Target, a bacterial endonuclease/exonuclease/phosphatase domain-containing protein: MKLLTLNTHSLIIPEHEAKREIFVDFIAKEQPEVFALQEVNQTASAPLLGEVPAGYYPCPGNNVPLKADNHAAAVAKMLAQRGIHYDWSWLPAKIGYDIYDEGAAVFSRTPITAAENLLLSKSDDYSCWKTRRTLGICAGDVWYYTVHLGWWKDEVEPFAPQWETLSRAAGAKKTAFLLGDFNSEADVRGEGYDLVLRSGWQDTYRLAQERDEGYTVVQAIDGWRDAPDAEAKKRIDQIWCSKAVPVKSSRVVFNGLREPQVSDHAGVLIEL

Starting nanobody: EVQLVESGGGLVQAGGSLRLSCVASGITLDGRVLAWYRQPPGNERDWVATIYKSLIQYADSVKGRFTVSRDNAKNTLYLQMNSLEPEDTATYYCWDIKSRIWGQGTLVTVSS

Predicted starting complex, target first:
Amino acid sequence: MKLLTLNTHSLIIPEHEAKREIFVDFIAKEQPEVFALQEVNQTASAPLLGEVPAGYYPCPGNNVPLKADNHAAAVAKMLAQRGIHYDWSWLPAKIGYDIYDEGAAVFSRTPITAAENLLLSKSDDYSCWKTRRTLGICAGDVWYYTVHLGWWKDEVEPFAPQWETLSRAAGAKKTAFLLGDFNSEADVRGEGYDLVLRSGWQDTYRLAQERDEGYTVVQAIDGWRDAPDAEAKKRIDQIWCSKAVPVKSSRVVFNGLREPQVSDHAGVLIEL
Amino acid sequence: EVQLVESGGGLVQAGGSLRLSCVASGITLDGRVLAWYRQPPGNERDWVATIYKSLIQYADSVKGRFTVSRDNAKNTLYLQMNSLEPEDTATYYCWDIKSRIWGQGTLVTVSS
Repeated sequence: MKLLTLNTHSLIIPEHEAKREIFVDFIAKEQPEVFALQEVNQTASAPLLGEVPAGYYPCPGNNVPLKADNHAAAVAKMLAQRGIHYDWSWLPAKIGYDIYDEGAAVFSRTPITAAENLLLSKSDDYSCWKTRRTLGICAGDVWYYTVHLGWWKDEVEPFAPQWETLSRAAGAKKTAFLLGDFNSEADVRGEGYDLVLRSGWQDTYRLAQERDEGYTVVQAIDGWRDAPDAEAKKRIDQIWCSKAVPVKSSRVVFNGLREPQVSDHAGVLIEL
Repeated sequence: EVQLVESGGGLVQAGGSLRLSCVASGITLDGRVLAWYRQPPGNERDWVATIYKSLIQYADSVKGRFTVSRDNAKNTLYLQMNSLEPEDTATYYCWDIKSRIWGQGTLVTVSS
């Protein structure tokens, strides 16, 4: 059983359409059971999506219609064209860069039976770029959350209250996986990574029998450019489980070693 | 029918160079996401390089030594391999993501 997360930086990155093709080709080969995507964009002013790809599960409280260039819809369509079915859901939280509905998505080969919309930020203002939500889906009695949290030291929307909200909701489930961009460096003590660990969540990277160096960011990216460690290698994209499980491997993907870069983040692929 | 045909492989000493070609028929390579992969003996296929318009990426193991290019007039993808090492010994394949077509492969053997 494989799980994957990627902060896609979709529609914004140069040559986005080609990078989406590269991503879909990898998914078609590896066929993770569930994958979670962050920064999943559509152009807010784009025409409505005509035909919605099969397997779309509307998230409760999502009133934003799918647009023709929705990145998640494009991924679902391209997989379907290869004969590969995923159920999927998408939840925007805000306007990104003044032009995008910026959201997150979860894809599952096992049918989605429920979805959850969690406001994590203090702000619920869609026009505020620091507004954050998480989408959770239930498949096979397991919950999977696509995660994009704030920074530890953010003066307006710090990590800790957002984590407490997520941990309370996801921790109430029988079994939950958190997949995404935690914006908390795993090698920094006394900040967000340690808070997640002290909350009783299990880092699948540390559980893995085989693992690489784990770095998902190797140069400065948006939101980190003013940090003292802006150019340092970071492991901020992570997969956590609510309980200890056997993990065979954890590998960084799309970092230029075995797969091309398709975002300003690399992804994480685990095998249970 | 879409076909990709690799050529230019052979035996070369370490430090040497080779140029591989992948000639396409049944498709036009212009505007496509194209890649080189290699399969070392007894191993899985490894990504080598990808090209799409101005987007060119190399695996870290070959960066600075290998150069991918495309000649649209000849409908041909190239891989220039310099400073070859014994670890570069593999069958090299070209790949078109859209059609999901592999070529037949061309063997490169690098002697120490």

The site combines a helical surface of the target (Ala18, Lys19, Glu21, Ile22, Asp25, Lys29 and Arg82) with loop residues Glu15 and Gly256 to Gln261. The nanobody's CDRs mainly face the helices, while framework residues Trp47 and Asp60 meet the loop around Gly256. Numbering runs sequentially along each chain rather than following an antibody scheme. All structures and binding effects here are predicted by computation, and none is measured.

## Mutant 1: R100Q

Swapping R100Q in CDR3 increases predicted affinity. The binder's Arg100 lies against the target's Arg82, bringing like charges together. Glutamine keeps the contact without the charge, so relief of repulsion is the likely benefit. This becomes the best design so far.

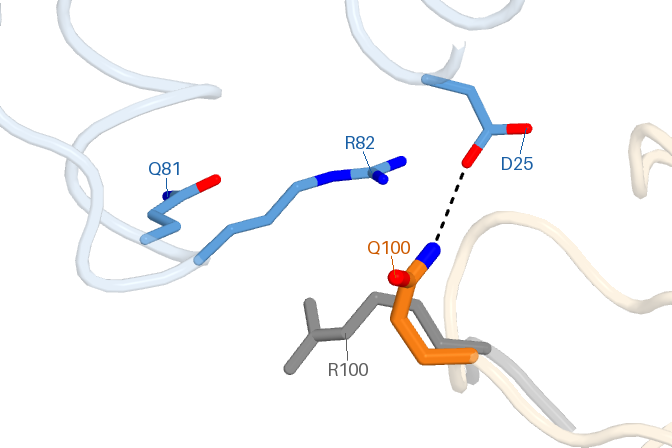
R100Q near the target's Asp25, Gln81 and Arg82, with the old side chain gray, the new one orange and target residues blue. Here and below, any dashes link polar atoms that lie close in one sampled model; the discussion ignores those that don't recur across predictions.

## Mutant 2: V33T and I97N

Together, V33T in CDR1 and I97N in CDR3 give a large predicted loss and are dropped. The binder's Val33 touches the target's Ala18, Glu21 and Ile22, while Ile97 covers Glu21, Ile22 and Asp25. The mutant cannot be placed reliably. Polar groups may suit the greasy surface around Ile22 poorly, but the two effects cannot be separated.

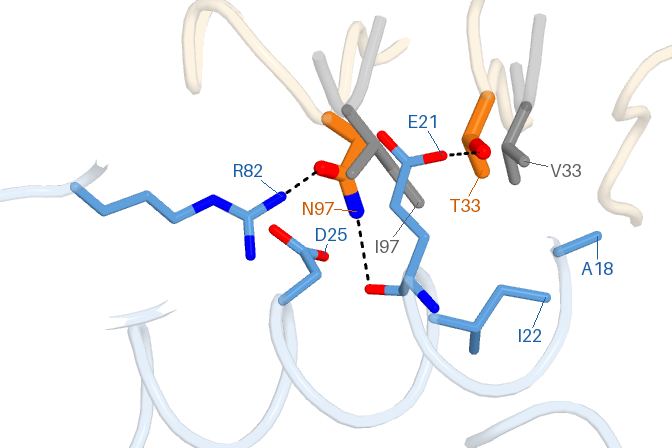
V33T and I97N with the target's Ala18, Glu21, Ile22 and Asp25.

## Mutant 3: Y52N and W95F

With Y52N in CDR2 and W95F in CDR3, predicted affinity decreases sharply, and neither is kept. The binder's Tyr52 rests on the target's Glu15 and Ala18, and Trp95 hydrogen-bonds to Asp25. Asparagine gives up the ring and phenylalanine cannot donate that bond. Either could matter, and the resulting complex is too uncertain to say which.

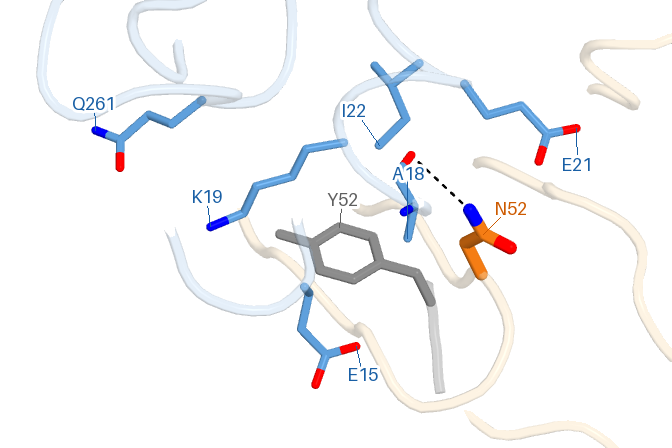
Y52N near the target's Glu15, Ala18 and Lys19.

## Mutant 4: T50I

T50I in CDR2 brings a large predicted loss and is set aside. The binder's Thr50 touches the target's Ile22, and isoleucine reaches Pro260 as well. Added nonpolar contact looks favorable, so the contacts do not explain this result.

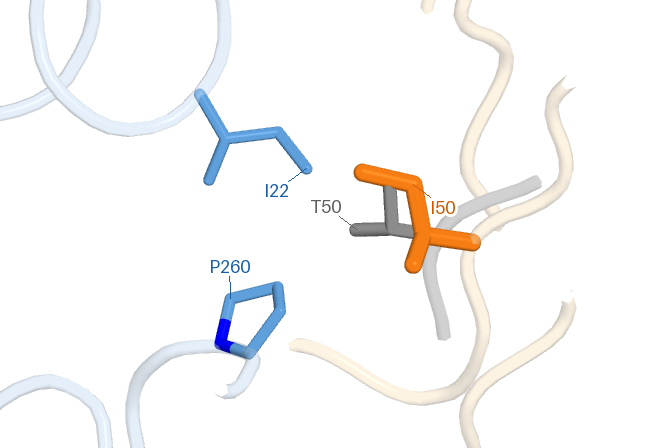
T50I with the target's Ile22 and Pro260.

## Mutant 5: I97L

For I97L, predicted affinity falls steeply, so Ile97 stays. It lies across the target's Glu21, Ile22 and Asp25, whereas the leucine mutant finds no dependable placement. The two side chains share size and hydrophobicity but branch at different carbons, suggesting that shape matters here.

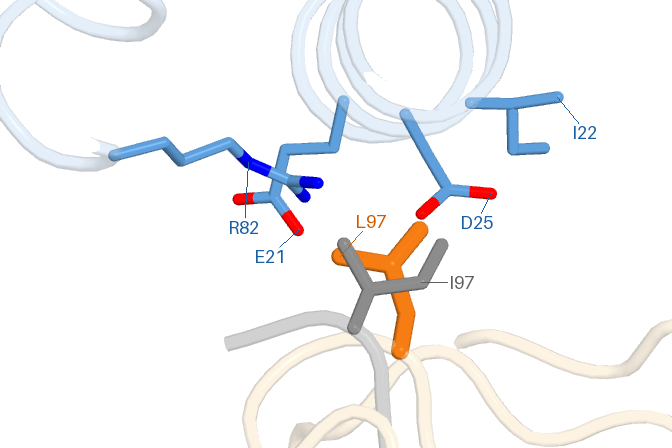
I97L facing the target's Glu21, Ile22 and Asp25.

## Mutant 6: Y52W

The Y52W swap produces a large predicted loss and is discarded. Tyrosine fits against the target's Glu15 and Ala18, but with tryptophan the binding arrangement is unresolved. The bulkier double ring may lack room beside the helix.

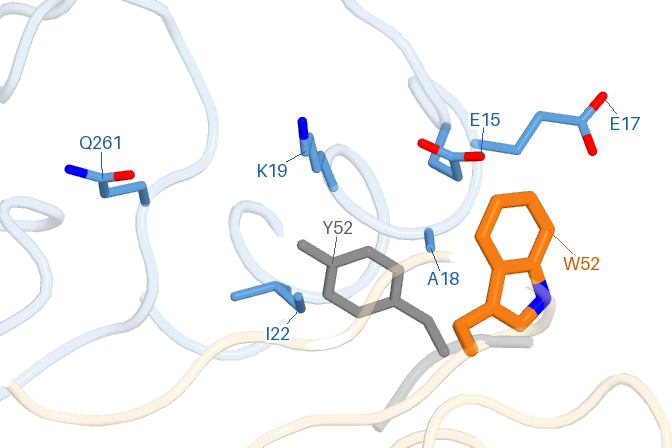
Y52W near the target's Glu15, Ala18 and Lys19.

## Mutant 7: I97H

Predicted affinity decreases with I97H, which is not carried forward. Histidine keeps isoleucine's contacts with the target's Glu21, Ile22 and Asp25 and adds a hydrogen bond to Asp25. That bond apparently cannot compensate for replacing a branched aliphatic group with a flat, polar ring.

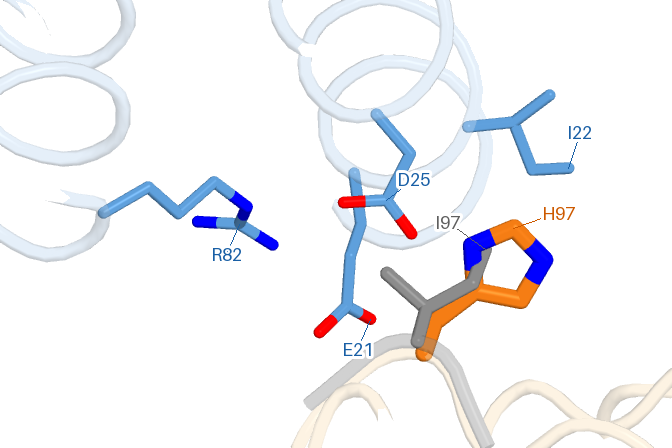
I97H beside the target's Glu21, Ile22 and Asp25.

## Mutant 8: Y52R

Y52R leads to a predicted loss, leaving the best design so far unchanged. Arginine might seem a natural partner for the target's Glu15, which tyrosine touches. Instead the nanobody docks differently, with Arg52 forming a salt bridge to the target's Asp87 and a hydrogen bond to its Ile112 backbone. These bonds belong to another pose and add nothing at the original site.

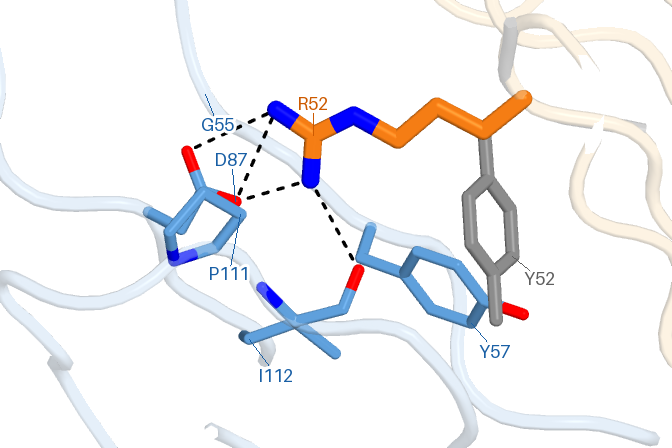
Y52R with the target's Asp87 and Ile112, the old binder laid onto the new pose.

## Mutant 9: T50L and W95K

Combining T50L and W95K lowers predicted affinity, and both are dropped. The binder's Leu50 extends threonine's contact with the target's Ile22 to Pro260, and Lys95 replaces tryptophan's hydrogen bond and packing at Asp25 with a salt bridge. Elsewhere, the binder's Val33 loses the target's Glu21, and Ile97 loses Ile22. That looser fit may outweigh the new contacts, though neither swap can be singled out.

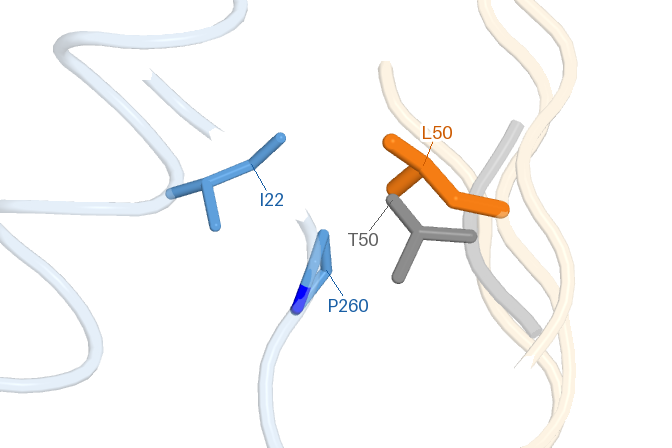
T50L with the target's Ile22 and Pro260.

## Mutant 10: T50I and Y52H

Pairing T50I with Y52H yields a predicted gain and becomes the best design so far. The binder's Ile50 again spans the target's Ile22 and Pro260. His52 keeps tyrosine's contact with Ala18 and now hydrogen-bonds to Glu15.

T50I alone gives a large predicted loss, so its outcome depends on its neighbor. Perhaps the smaller ring lets CDR2 settle in a way that accommodates isoleucine. Y52H is never tested alone, so whether Ile50 itself helps remains open.

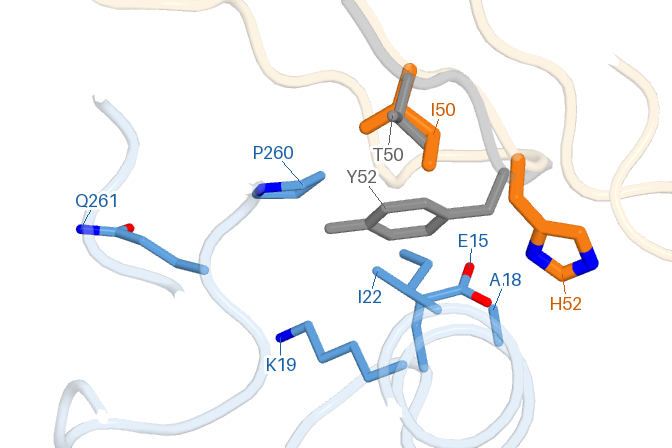
T50I and Y52H with the target's Glu15, Ala18, Ile22 and Pro260.

## Mutant 11: L55Y

Introducing L55Y in CDR2 decreases predicted affinity greatly, so leucine is retained. The binder's Leu55 nestles against the target's Glu15 and Lys19, whose side chains offer nonpolar stems despite their charged tips. The mutant has no trustworthy pose, possibly because tyrosine is too long and rigid for this spot.

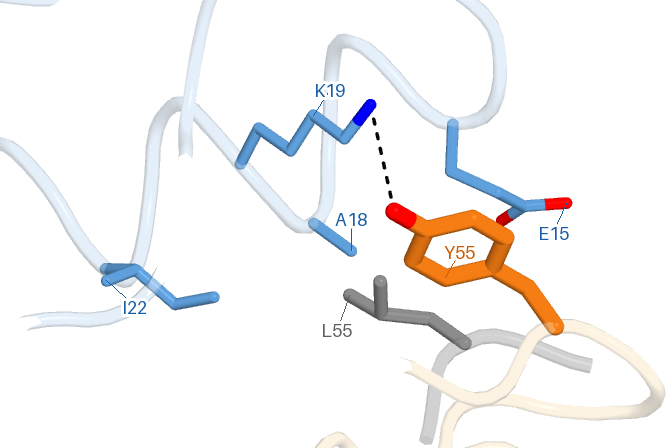
L55Y beside the target's Glu15 and Lys19.

## Mutant 12: Q57I

A large predicted loss follows Q57I in CDR2, and the swap is rejected. The binder's Gln57 lies against the target's Gln261 and hydrogen-bonds to its backbone. Isoleucine's side chain cannot make that bond, which may be why the mutant's placement becomes uncertain.

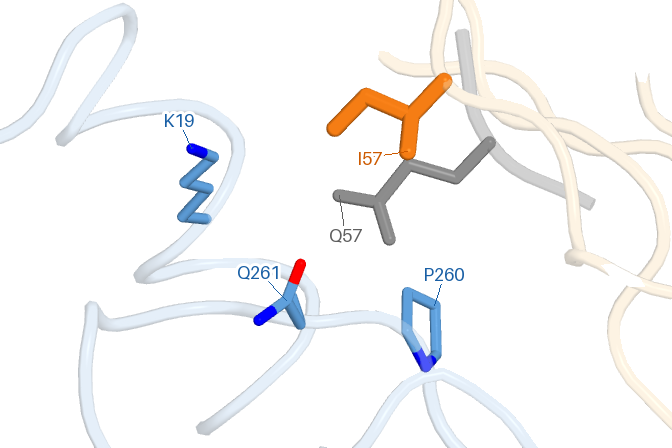
Q57I near the target's Pro260 and Gln261.

## Mutant 13: W95Y

With W95Y, predicted affinity increases, making this the best design so far. In the preceding design, the binder's Trp95 hydrogen-bonds to the target's Asp25; tyrosine keeps that bond and also sits snugly against the residue. Nearby, the binder's Ile97 gains a backbone hydrogen bond to the target's Arg82, while Gln100 loses a bond to Asp25. The slimmer ring may let CDR3 seat better.

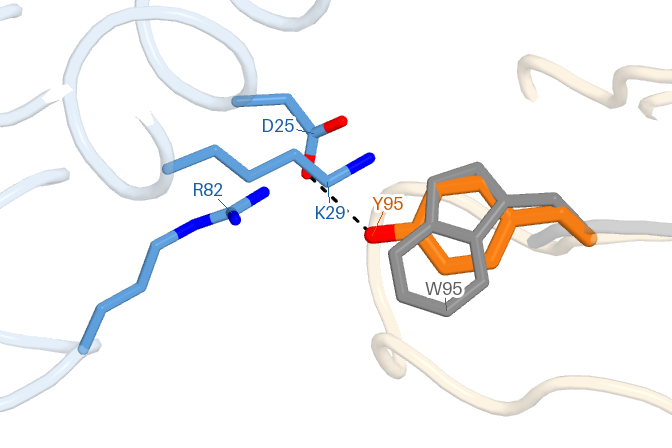
W95Y with the target's Asp25, Lys29 and Arg82.

## Mutant 14: Q57K

Q57K sends predicted affinity far down and is not kept. Glutamine touches the target's Pro260 and Gln261 and bonds to the latter's backbone, while the lysine mutant cannot be positioned with confidence. Lysine can donate hydrogen bonds, so the loop seems to need something more specific, perhaps a neutral amide of the right reach.

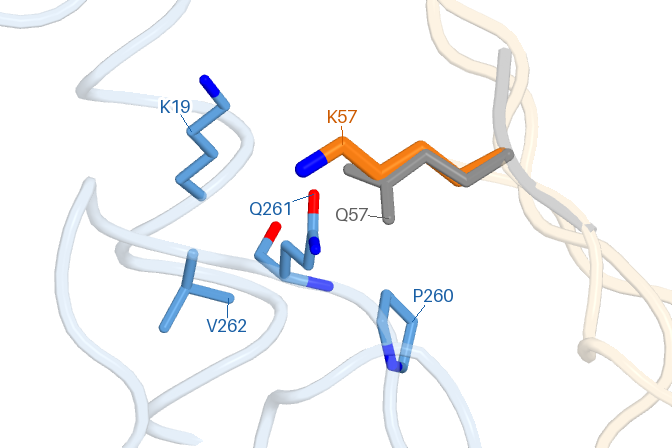
Q57K near the target's Pro260 and Gln261, the mutant laid onto the earlier design's pose.

## Mutant 15: Q57P and Q100R

Making Q57P and Q100R together causes a large predicted loss, and both are discarded. Proline removes the binder side chain that bonds to the target's Gln261 backbone. Arginine restores a positive charge beside the target's Arg82, to which Gln100 now hydrogen-bonds. Both are plausible liabilities, but no reliable complex emerges and their shares are unknown.

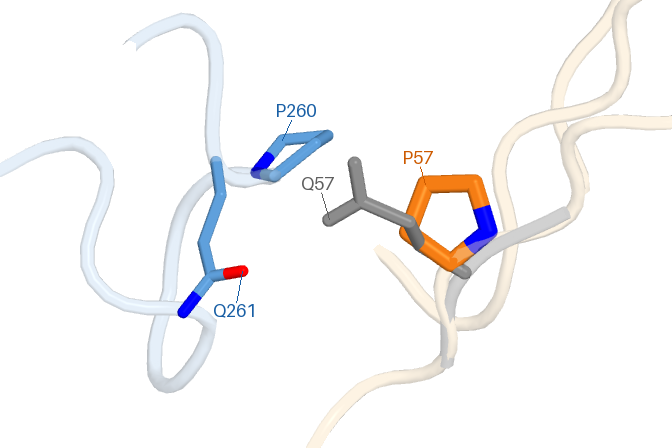
Q57P near the target's Pro260 and Gln261, the mutant laid onto the earlier design's pose.

## The resulting design

The best design overall is mutant 13, carrying T50I, Y52H, W95Y and R100Q: EVQLVESGGGLVQAGGSLRLSCVASGITLDGRVLAWYRQPPGNERDWVAIIHKSLIQYADSVKGRFTVSRDNAKNTLYLQMNSLEPEDTATYYCYDIKSQIWGQGTLVTVSS

Its predicted affinity is far higher than that of the starting nanobody, and its interface is modelled with confidence.

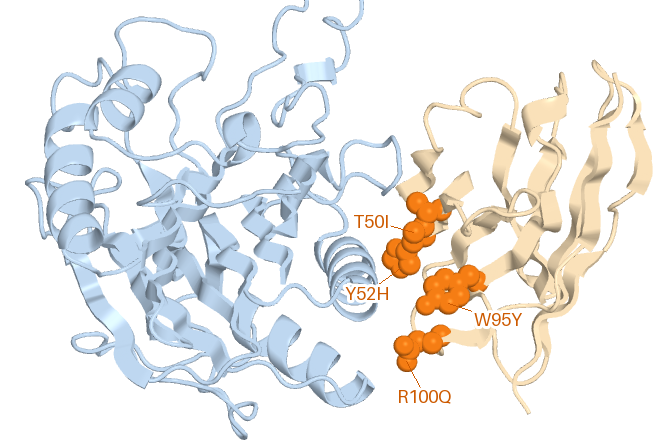
The whole final complex, target pale blue and binder pale orange, with side chains that differ from the start as orange spheres.

## What this target wants

The predictions favor compact aliphatic side chains around the target's Ile22, supplied by the binder's Val33, Ile50 and Ile97. Position 97 prefers isoleucine even to leucine, and Ile50 is favored only in combination with His52. That histidine and the binder's Ser54 hydrogen-bond to the target's Glu15, while Leu55 covers Glu15 and Lys19.

Neutral hydrogen-bonding groups are favored at the other polar contacts: the binder's Tyr95 for the target's Asp25, Gln100 for Arg82, and Gln57 for the Gln261 backbone. Framework residues Trp47 and Asp60 hold the same loop, the former by packing and the latter partly through a backbone bond to the target's Gly256, though neither is varied.

The predictions argue against bulkier side chains at binder positions 52 and 55, positive charge at 52 or 100, and replacing Gln57 or Ile97. An added hydrogen bond or salt bridge does not ensure a predicted gain, and neighboring swaps are best judged together.